Mutating a nanobody against a STAS/SEC14 domain protein

The target is a STAS/SEC14 domain-containing protein from a Bacillota bacterium.

Target sequence: MEIKTLTHKGKELLYLDFSYGDMLDKKQEVLNLIEEAKSYIAKQAPNSLLTLTNVTGLRFSMELVNTIKDFSLHNQPYVKAAAIVGIAGIQKVAYDAVIKLTKRNIPLFPSVEEAMDWLVEQ

Starting nanobody sequence: QVQLQESGGGLVQAGGSLRLSCKASGITFSSFIMTWYRQAPGKERELVALITSGGRSDTVDSVKGRFTISRDNVQNTVYLEMNNLKPEDTAVYYCNALHLRSDTDYWGQGTQVTVSS

Structure prediction before any mutation:
């Protein structure tokens, strides 16, 4: 799990990699990365970020749903476009509830490459 | 005071069925997302099923087609119907109630399900 910048087709993306994280047994590691990401994002210019969030293999808990809601609302002023990869199965139901509540437009993509291709056109 | 009380667990033969209930008090039940988790001995707790306040539901792949989650907002109760039970379904089953807007969740005490071969 890490936060890093990537360059794709000449544009900078903020890559938020939560893949194979564990909100059930190692939740503090996930929460620490979220706080690191919030701190970094809050230092950026308004409406400047293209963000890609990867949750592939993330062991899901309902506490994460609240945390993602708060994270999404915190980031909104700084993010021009956001995309998510790795939502599968039952996680889709929770994702839809968060999107409905926050009114954010954060599309799901089947792969990192497809998400990056979409983000650079925003 | 908020309470979630699971019931309906027990010993059952493989291929059998059980219906778990989780009755809530002290919350505005209809505005909560309700979830079932399970934990087998020596294993990590895992998500099983989820139902939103609006009634949209799903189960994890390992129980898809065998387990069904539902809710009754009049009786403040969430259910887990478990069919075609297998020994690997043996676990303590917990319900969880989550209120997204207030960032608040609650847990039940759990109910044991034991599936014998």
């Amino acid at each position: 799990m890490e936060i890093k910048t990537l360059t794709h087709k000449g544009k900078e993306l903020l890559y938020l990699d939560f893949s194979y994280g564990d909100m059930l047994d190692k939740k503090q590691e996930v929460l620490n990365l979220i706080e690191e990401a919030k701190s970094y994002i809050a230092k950026q210019a308004p409406n400047s970020l293209l963000t890609l969030t990867n949750v592939t293999g993330l062991r899901f808990s309902m506490e994460l749903v609240n945390t993602i809601k708060d994270f999404s609302l915190h980031n909104q002023p700084y993010v021009k476009a956001a995309a998510i990869v790795g939502i599968a199965g039952i996680q889709k139901v929770a994702y839809d509830a968060v999107i409905k509540l926050t009114k954010r437009n954060i599309p799901l993509f089947p792969s990192v490459e497809e998400a990056m291709d979409w983000l650079v056109e925003q | 005071q908020v309470q979630l009380q699971e019931s309906g667990g027990g010993l059952v033969q493989a291929g059998g069925s059980l219906r778990l209930s989780c009755k809530a008090s002290g919350i505005t039940f209809s505005s909560f997302i309700m979830t079932w988790y399970r934990q087998a001995p020596g294993k990590e707790r895992e998500l099983v099923a989820l139902i939103t306040s609006g009634g949209r539901s799903d189960t994890v792949d390992s129980v898809k087609g065998r387990f069904t989650i539902s809710r009754d907002n009049v009786q403040n109760t969430v259910y887990l119907e478990m069919n075609n039970l297998k020994p690997e379904d043996t676990a303590v089953y917990y319900c969880n109630a989550l209120h997204l807007r207030s960032d608040t969740d609650y847990w039940g005490q759990g109910t044991q399900v034991t599936v014998s071969s």

The site spans two helical stretches of the target, Met62 to Asp70 and Ile90 to Leu101, along with loop residues such as Asp25, Arg59 and Phe60. Numbering runs sequentially along each chain and follows no antibody scheme.

Every structure and binding outcome here is computed, and none is measured. Each variant carries mutations in the nanobody and is compared with the parent sequence, the best design up to that point.

Ile33→Thr: keep or toss, binding-wise?

Prediction: Toss; binding worsens. Ile33 in CDR1 rests against the target's Met62, and the variant cannot be placed on the target with confidence. Threonine is smaller and more polar, so it probably covers the greasy methionine side chain less well.

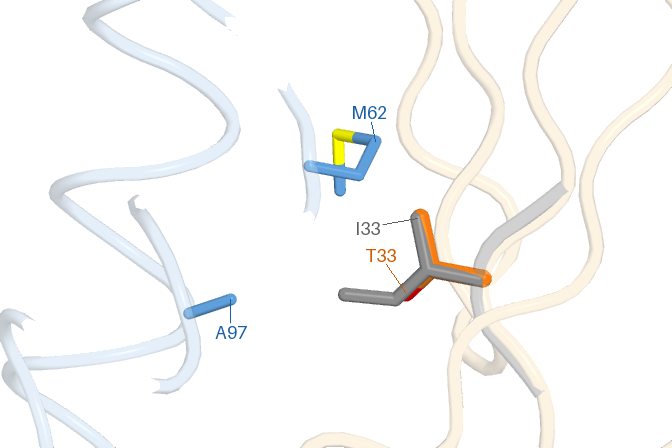
Ile33→Thr overlaid on the parent's pose near target Met62 and Ala97, with the old side chain gray, the new one orange and target residues blue. The close-ups each come from a single predicted structure, whose polar contacts are dashed; the text follows the consensus of the predictions, so the two can differ.

If Thr59→Trp + His99→Asn were made, would you call the result a stronger or weaker binder?

Prediction: Weaker, with no reliable pose. In the parent, Thr59 in CDR2 only grazes target Ile90, and His99 in CDR3 grazes target Asn66. Such faint contacts do not explain the loss, though tryptophan's bulk may be hard to accommodate.

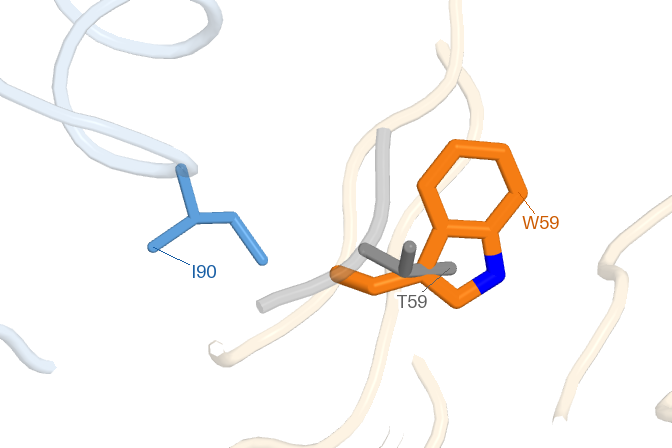
Thr59→Trp with target Ile90.

I only have budget for variants that improve binding. Does Asp103→Asn + Asp105→Glu qualify?

Prediction: It qualifies; binding goes up. Asp103 in CDR3 touches and hydrogen-bonds to target Asn66. Asn103 still touches that residue but bonds to target Lys69 and Asp70 instead. A neutral amide can both donate and accept hydrogen bonds, which plausibly suits this oppositely charged pair. Glu105 just reaches target Met62 and Glu63, where Asp105 has no lasting contact.

In the nanobody framework, Val60 gains contact with target Ile90, Glu44 is no longer close to the like-charged target Asp22, and Arg45 loses a backbone hydrogen bond to target Arg59. The credit cannot be divided, and both mutations join the parent sequence.

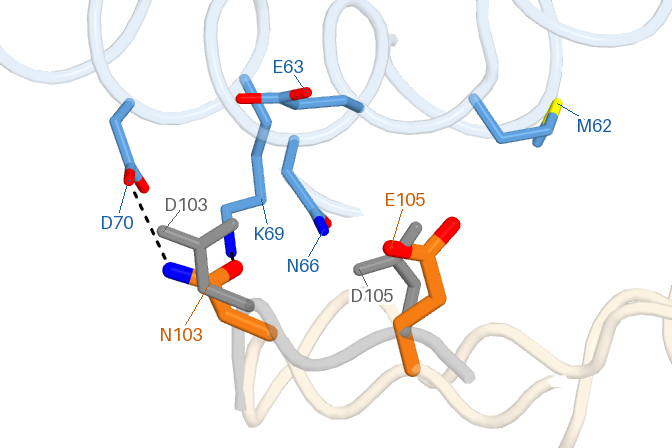
Asp103→Asn + Asp105→Glu with target Met62, Glu63, Asn66, Lys69 and Asp70.

Is binding better after Leu50→Lys + Asn103→Ser, or not?

Prediction: Not. It's much worse, and the binding mode is uncertain. Leu50 in CDR2 nestles among target Met62, Ile90 and Val93, where a lysine charge would be costly to bury. Serine may also be too short for Asn103's hydrogen bonds, so either mutation could be responsible.

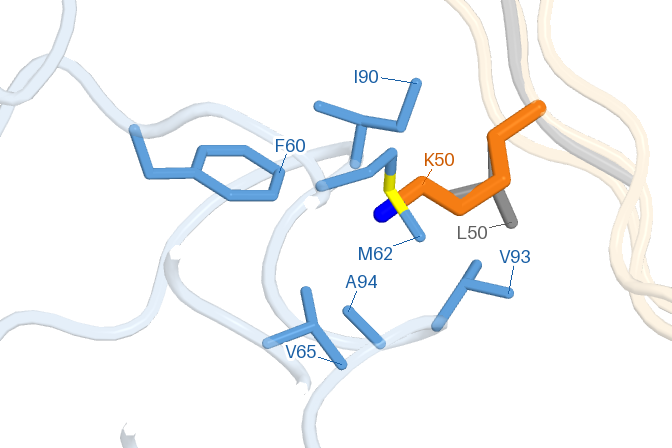
Leu50→Lys overlaid on the parent's pose among target Phe60, Met62, Ile90 and Val93.

Would Leu98→Pro + Asn103→Leu disrupt binding to the target?

Prediction: Yes, severely, and no convincing complex emerges. Leu98 in CDR3 lies against target Met62 and Asn66, and proline could both shrink that contact and distort the loop's backbone. A leucine side chain at 103 cannot hydrogen-bond to target Lys69 or Asp70.

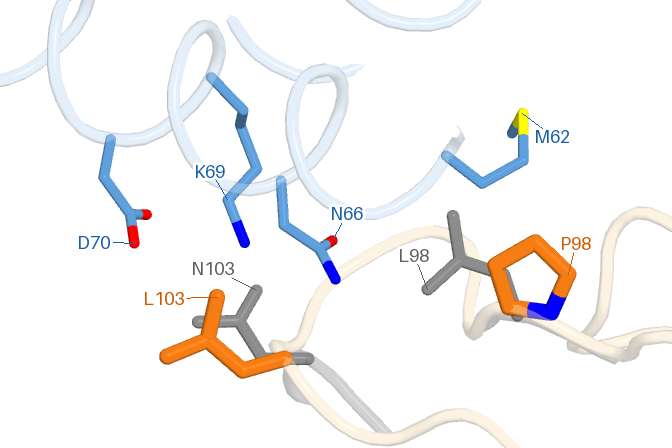
Leu98→Pro + Asn103→Leu overlaid on the parent's pose near target Met62, Asn66, Lys69 and Asp70.

Asp58→Glu + Leu100→Thr: keep or toss?

Prediction: Toss; binding worsens sharply, leaving the pose in doubt. Asp58 in CDR2 touches target Ile90 and hydrogen-bonds to its backbone, an arrangement that an extra carbon may upset. Leu100 in CDR3 covers target Val65, Asn66, Ala97 and Leu101, probably more surface than threonine can span.

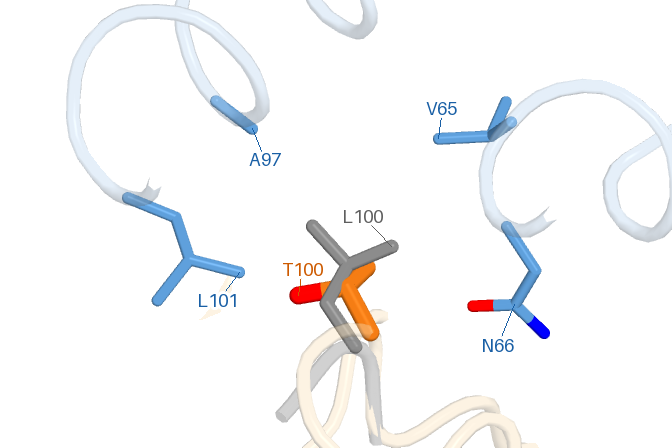
Leu100→Thr overlaid on the parent's pose beside target Val65, Asn66, Ala97 and Leu101.

Would Thr59→Asn + Arg101→Ser make a stronger or weaker binder?

Prediction: Weaker, without a dependable placement. The nanobody's Thr59 merely brushes target Ile90, and its Arg101 in CDR3 brushes target Lys69 and Leu101. These contacts offer no clear explanation.

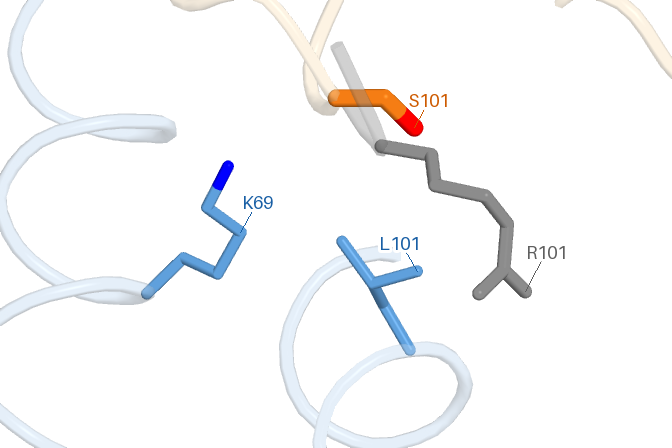
Arg101→Ser with target Lys69 and Leu101.

Does Asp58→Glu + Arg101→Ala qualify as an improvement in binding?

Prediction: It doesn't; binding goes far down, and the pose is unresolved. Alanine trims a side chain with only marginal target contact, while glutamate lengthens one that sits against target Ile90. Both variants carrying Glu58 fare very poorly, which casts suspicion on it, although it is never tested alone.

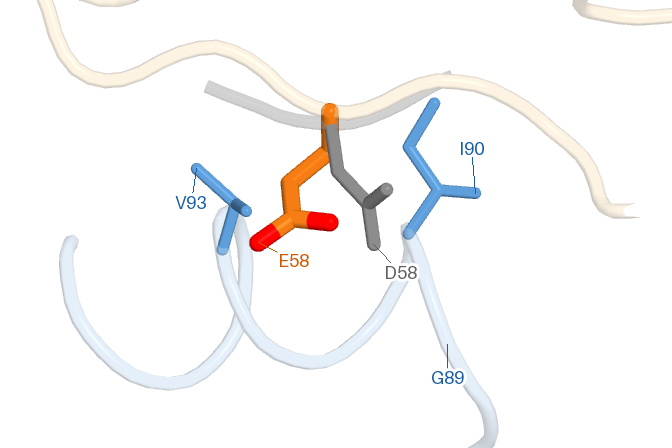
Asp58→Glu with target Gly89, Ile90 and Val93.

Is binding better after Ser53→Phe, or not?

Prediction: Not better; about unchanged. Ser53 in CDR2 makes no consistent contact, and the phenylalanine ring only skims target Ala97, apparently burying too little to matter. Nanobody Arg45 regains its backbone bond to target Arg59, while Glu44 again lies near target Asp22. The parent sequence stays as it is.

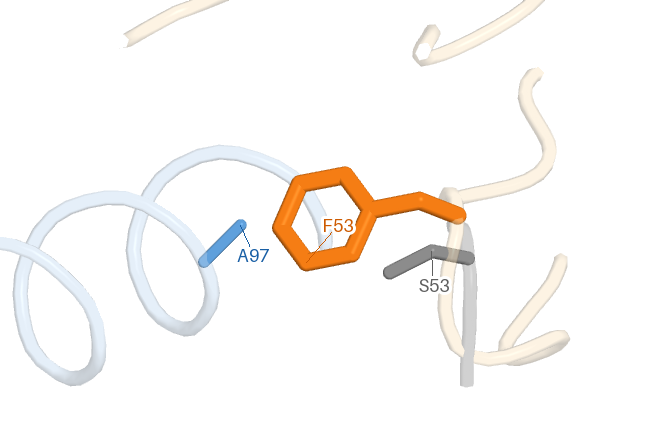
Ser53→Phe with target Ala97.

Would Leu98→Met disrupt binding?

Prediction: No, it enhances binding. Methionine meets the same target residues as leucine, Met62 and Asn66, and its flexible, unbranched chain may fit them more comfortably. The gain comes even though nanobody Tyr37 stops packing against target Met62 and Leu100 loses touch with target Ala97 and Leu101. Met98 is carried forward.

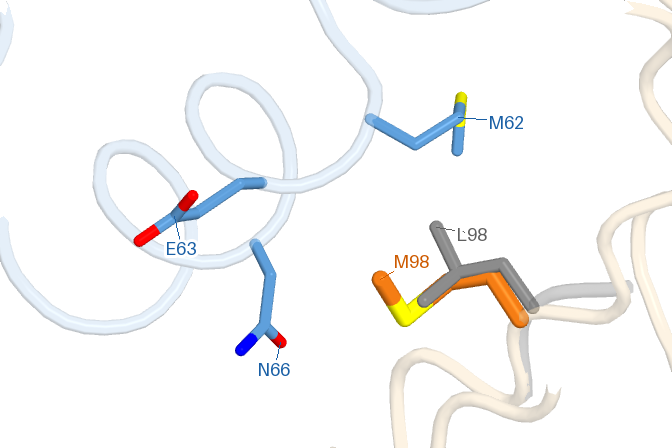
Leu98→Met with target Met62, Glu63 and Asn66.

Ser31→Arg + Asn103→Asp: keep or toss?

Prediction: Toss; binding worsens greatly, with no trustworthy pose. Ser31 in CDR1 has no regular target contact. Aspartate at 103 restores a negative charge near target Asp70 and gives up the amide's donor group. Yet the starting design docks with Asp103, so Arg31 or the surrounding sequence may share the blame.

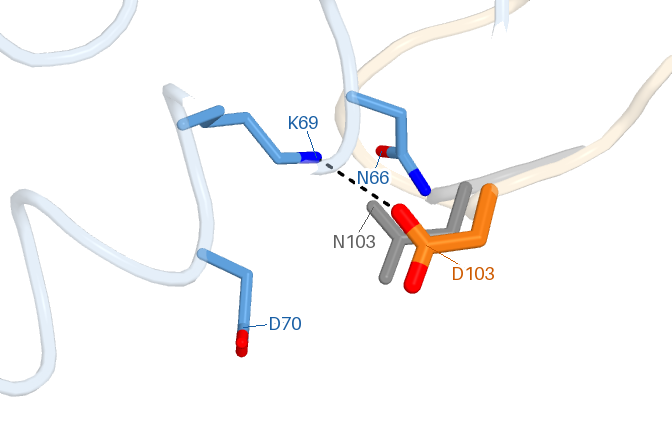
Asn103→Asp with target Asn66, Lys69 and Asp70.

If Met98→Gly + Asn103→Asp were made, would the binder be stronger or weaker?

Prediction: Much weaker, and its position on the target is unclear. Glycine removes the side chain lying against target Met62 and Asn66 and may loosen CDR3. Aspartate again replaces the amide that bonds to target Lys69 and Asp70, and the two effects cannot be separated.

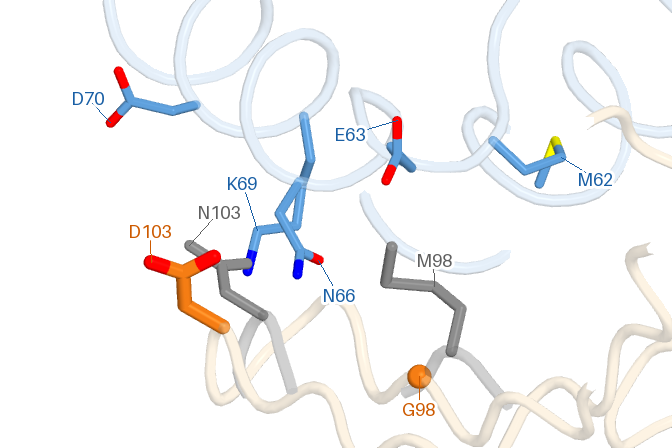
Met98→Gly + Asn103→Asp with target Met62, Asn66, Lys69 and Asp70.

On a budget for improvements only, does Leu100→Thr + Asn103→Arg qualify?

Prediction: It doesn't; binding drops steeply, and no pose is well supported. Threonine offers less nonpolar surface to target Val65 and Asn66 than Leu100 does. Arginine could pair with target Asp70, but it is far longer than asparagine and may be repelled by target Lys69.

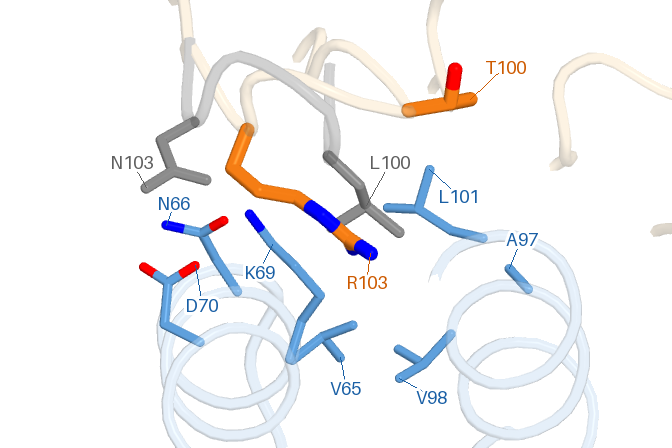
Leu100→Thr + Asn103→Arg overlaid on the parent's pose near target Val65, Asn66, Lys69 and Asp70.

Is binding better after Met98→Phe + Ser102→Thr, or not?

Prediction: Not. It's worse. Phe98 keeps methionine's contacts with target Met62 and Asn66 and adds Glu63, while neither residue at CDR3 position 102 engages the target. Nanobody Leu100 trades target Asn66 for Ala97 and Leu101. The rigid ring may be pushing the loop out of its preferred seat, though Thr102 could contribute.

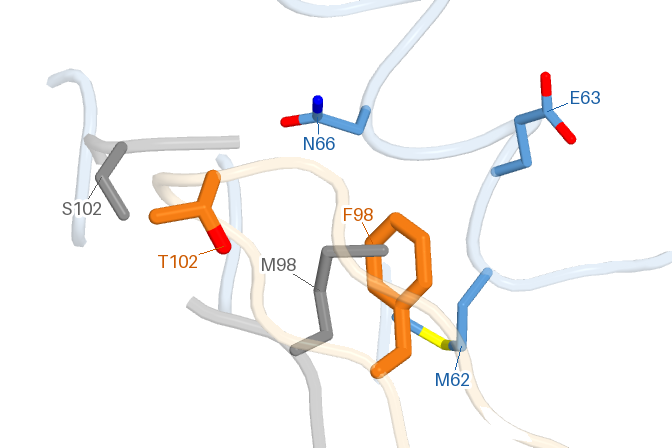
Met98→Phe + Ser102→Thr with target Met62, Glu63 and Asn66.

Would Phe32→Tyr + Ser53→Phe disrupt binding?

Prediction: No, binding is enhanced. CDR1 position 32 has no persistent target contact before or after, Phe53 again skims target Ala97, and nanobody Leu100 recovers contact with target Leu101. Phe53 alone makes little difference in an earlier parent, so Tyr32 or the combination may act indirectly, perhaps through loop shape. Both enter the parent sequence.

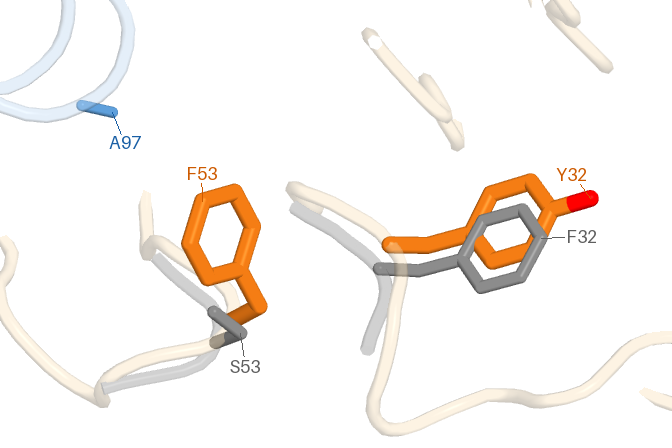
Phe32→Tyr + Ser53→Phe with target Ala97.

Gly55→Asp + His99→Asn: keep or toss?

Prediction: Keep; binding improves. CDR2 position 55 stays clear of the target, and Asn99 lightly touches target Asn66, where this parent's His99 makes no steady contact. Nanobody Leu100 loses target Leu101, and Asn103 no longer leans on target Asn66. The contacts do not account for the gain, and Asn99 also appears in the weaker Trp59 variant. Both mutations are carried forward.

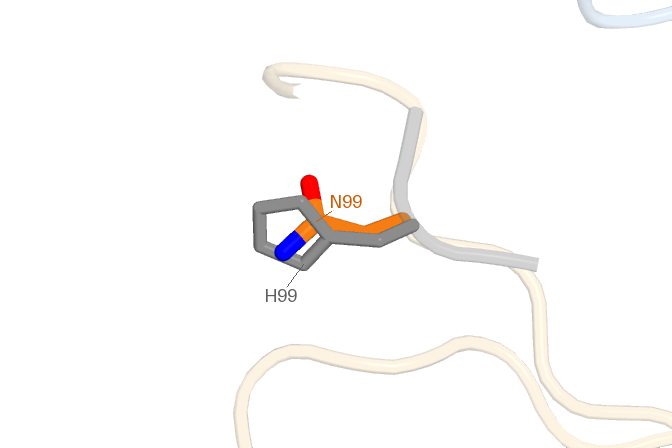
His99→Asn, with no target residue near enough to draw.

Would you call Thr35→Tyr + Asp58→Gly a stronger or weaker binder?

Prediction: Far weaker, with no credible docking. Thr35 in CDR1 sits against target Met62, where a tyrosine ring probably lacks room. Glycine at 58 also removes the side chain touching target Ile90, so both anchor points may be disturbed.

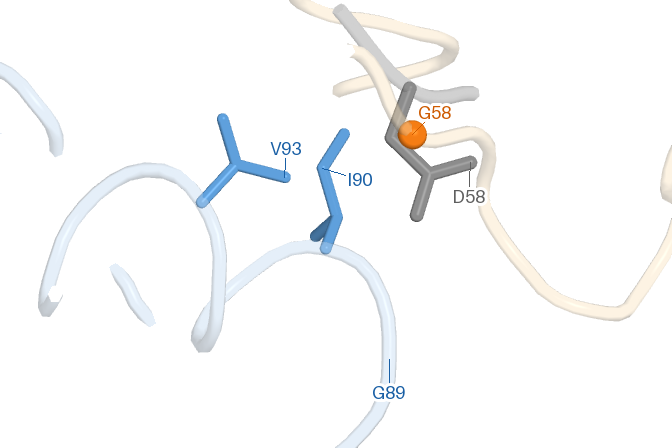
Asp58→Gly with target Gly89, Ile90 and Val93.

Does Ser31→Leu qualify as an improvement?

Prediction: It doesn't; binding is essentially flat. Neither side chain holds a contact with the target, so the added hydrophobic surface seems to have nothing to bury against. The parent keeps Ser31.

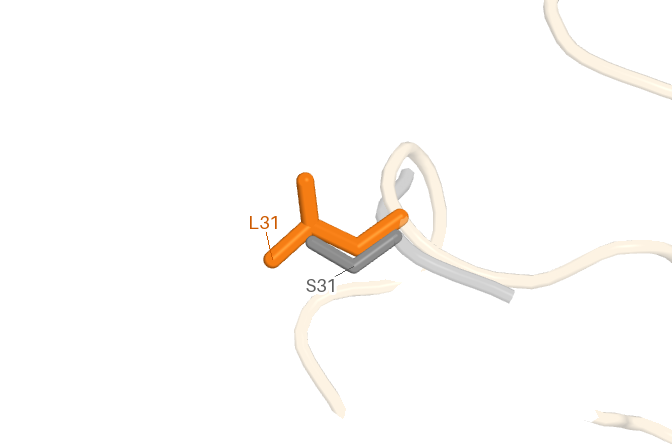
Ser31→Leu, with no target residue close enough to show.

Is binding better after Leu100→Ile, or not?

Prediction: Not. It's far worse. Ile100 retains the backbone hydrogen bond to target Lys69 but leaves target Val65 and Asn66 for Ala97, Val98 and Leu101. Nanobody Thr35 loses target Met62, and new contacts from Arg56 to target Val93 and from Asn103 to target Asn66 do not compensate. Isoleucine, like threonine, branches right beside the backbone, a shape that seems ill suited here.

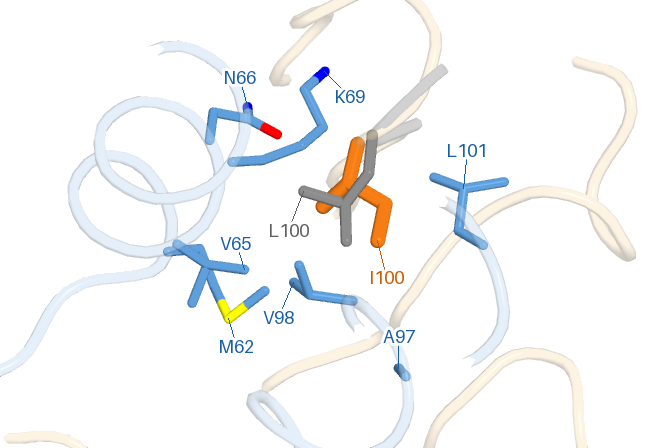
Leu100→Ile with target Val65, Asn66, Lys69, Ala97, Val98 and Leu101.

The best design overall carries Phe32→Tyr + Ser53→Phe + Gly55→Asp + Leu98→Met + His99→Asn + Asp103→Asn + Asp105→Glu. It is predicted to bind far better than the starting nanobody, with a confidently modelled interface.

Final sequence: QVQLQESGGGLVQAGGSLRLSCKASGITFSSYIMTWYRQAPGKERELVALITFGDRSDTVDSVKGRFTISRDNVQNTVYLEMNNLKPEDTAVYYCNAMNLRSNTEYWGQGTQVTVSS

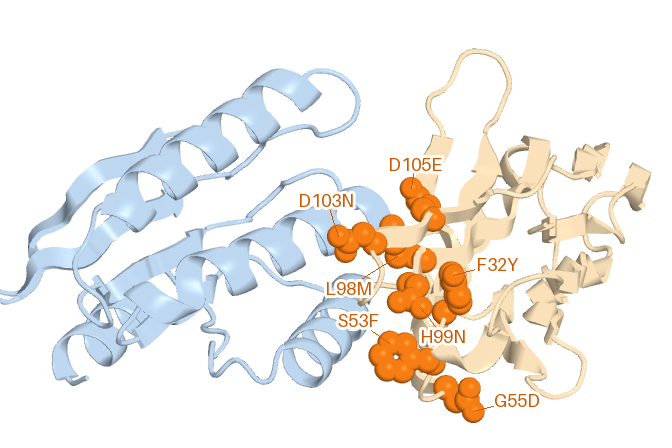
The whole final complex, with the target pale blue, the nanobody pale orange and side chains that differ from the start as orange spheres.

The predictions favor a binder that fits closely around the target's hydrophobic residues. Target Met62 is held by nanobody Ile33, Thr35 and the flexible Met98, with Tyr37 hydrogen-bonding to its backbone. Nanobody Leu47 and Leu50 cover the patch formed by target Phe60, Ile90 and Val93, while Asp58 and Val60 flank Ile90. Position 100 favors leucine specifically, set against target Val65 and Asn66.

Around this core, the predictions favor a neutral amide at nanobody position 103 for target Lys69 and Asp70. Salt bridges from nanobody Arg56 to target Asp96 and from Glu44 to target Arg59 are present in both the starting and final models, though neither is tested by mutation.

The clearest things to avoid are threonine at nanobody position 33 and isoleucine at 100, each unfavorable on its own. Paired mutations also argue, less directly, against a charge at 50, bulk at 35, proline, glycine or phenylalanine at 98, and replacing Asp58 or Asn103. Extra contacts alone do not signal better predicted binding; this target appears to reward side chains of the right shape.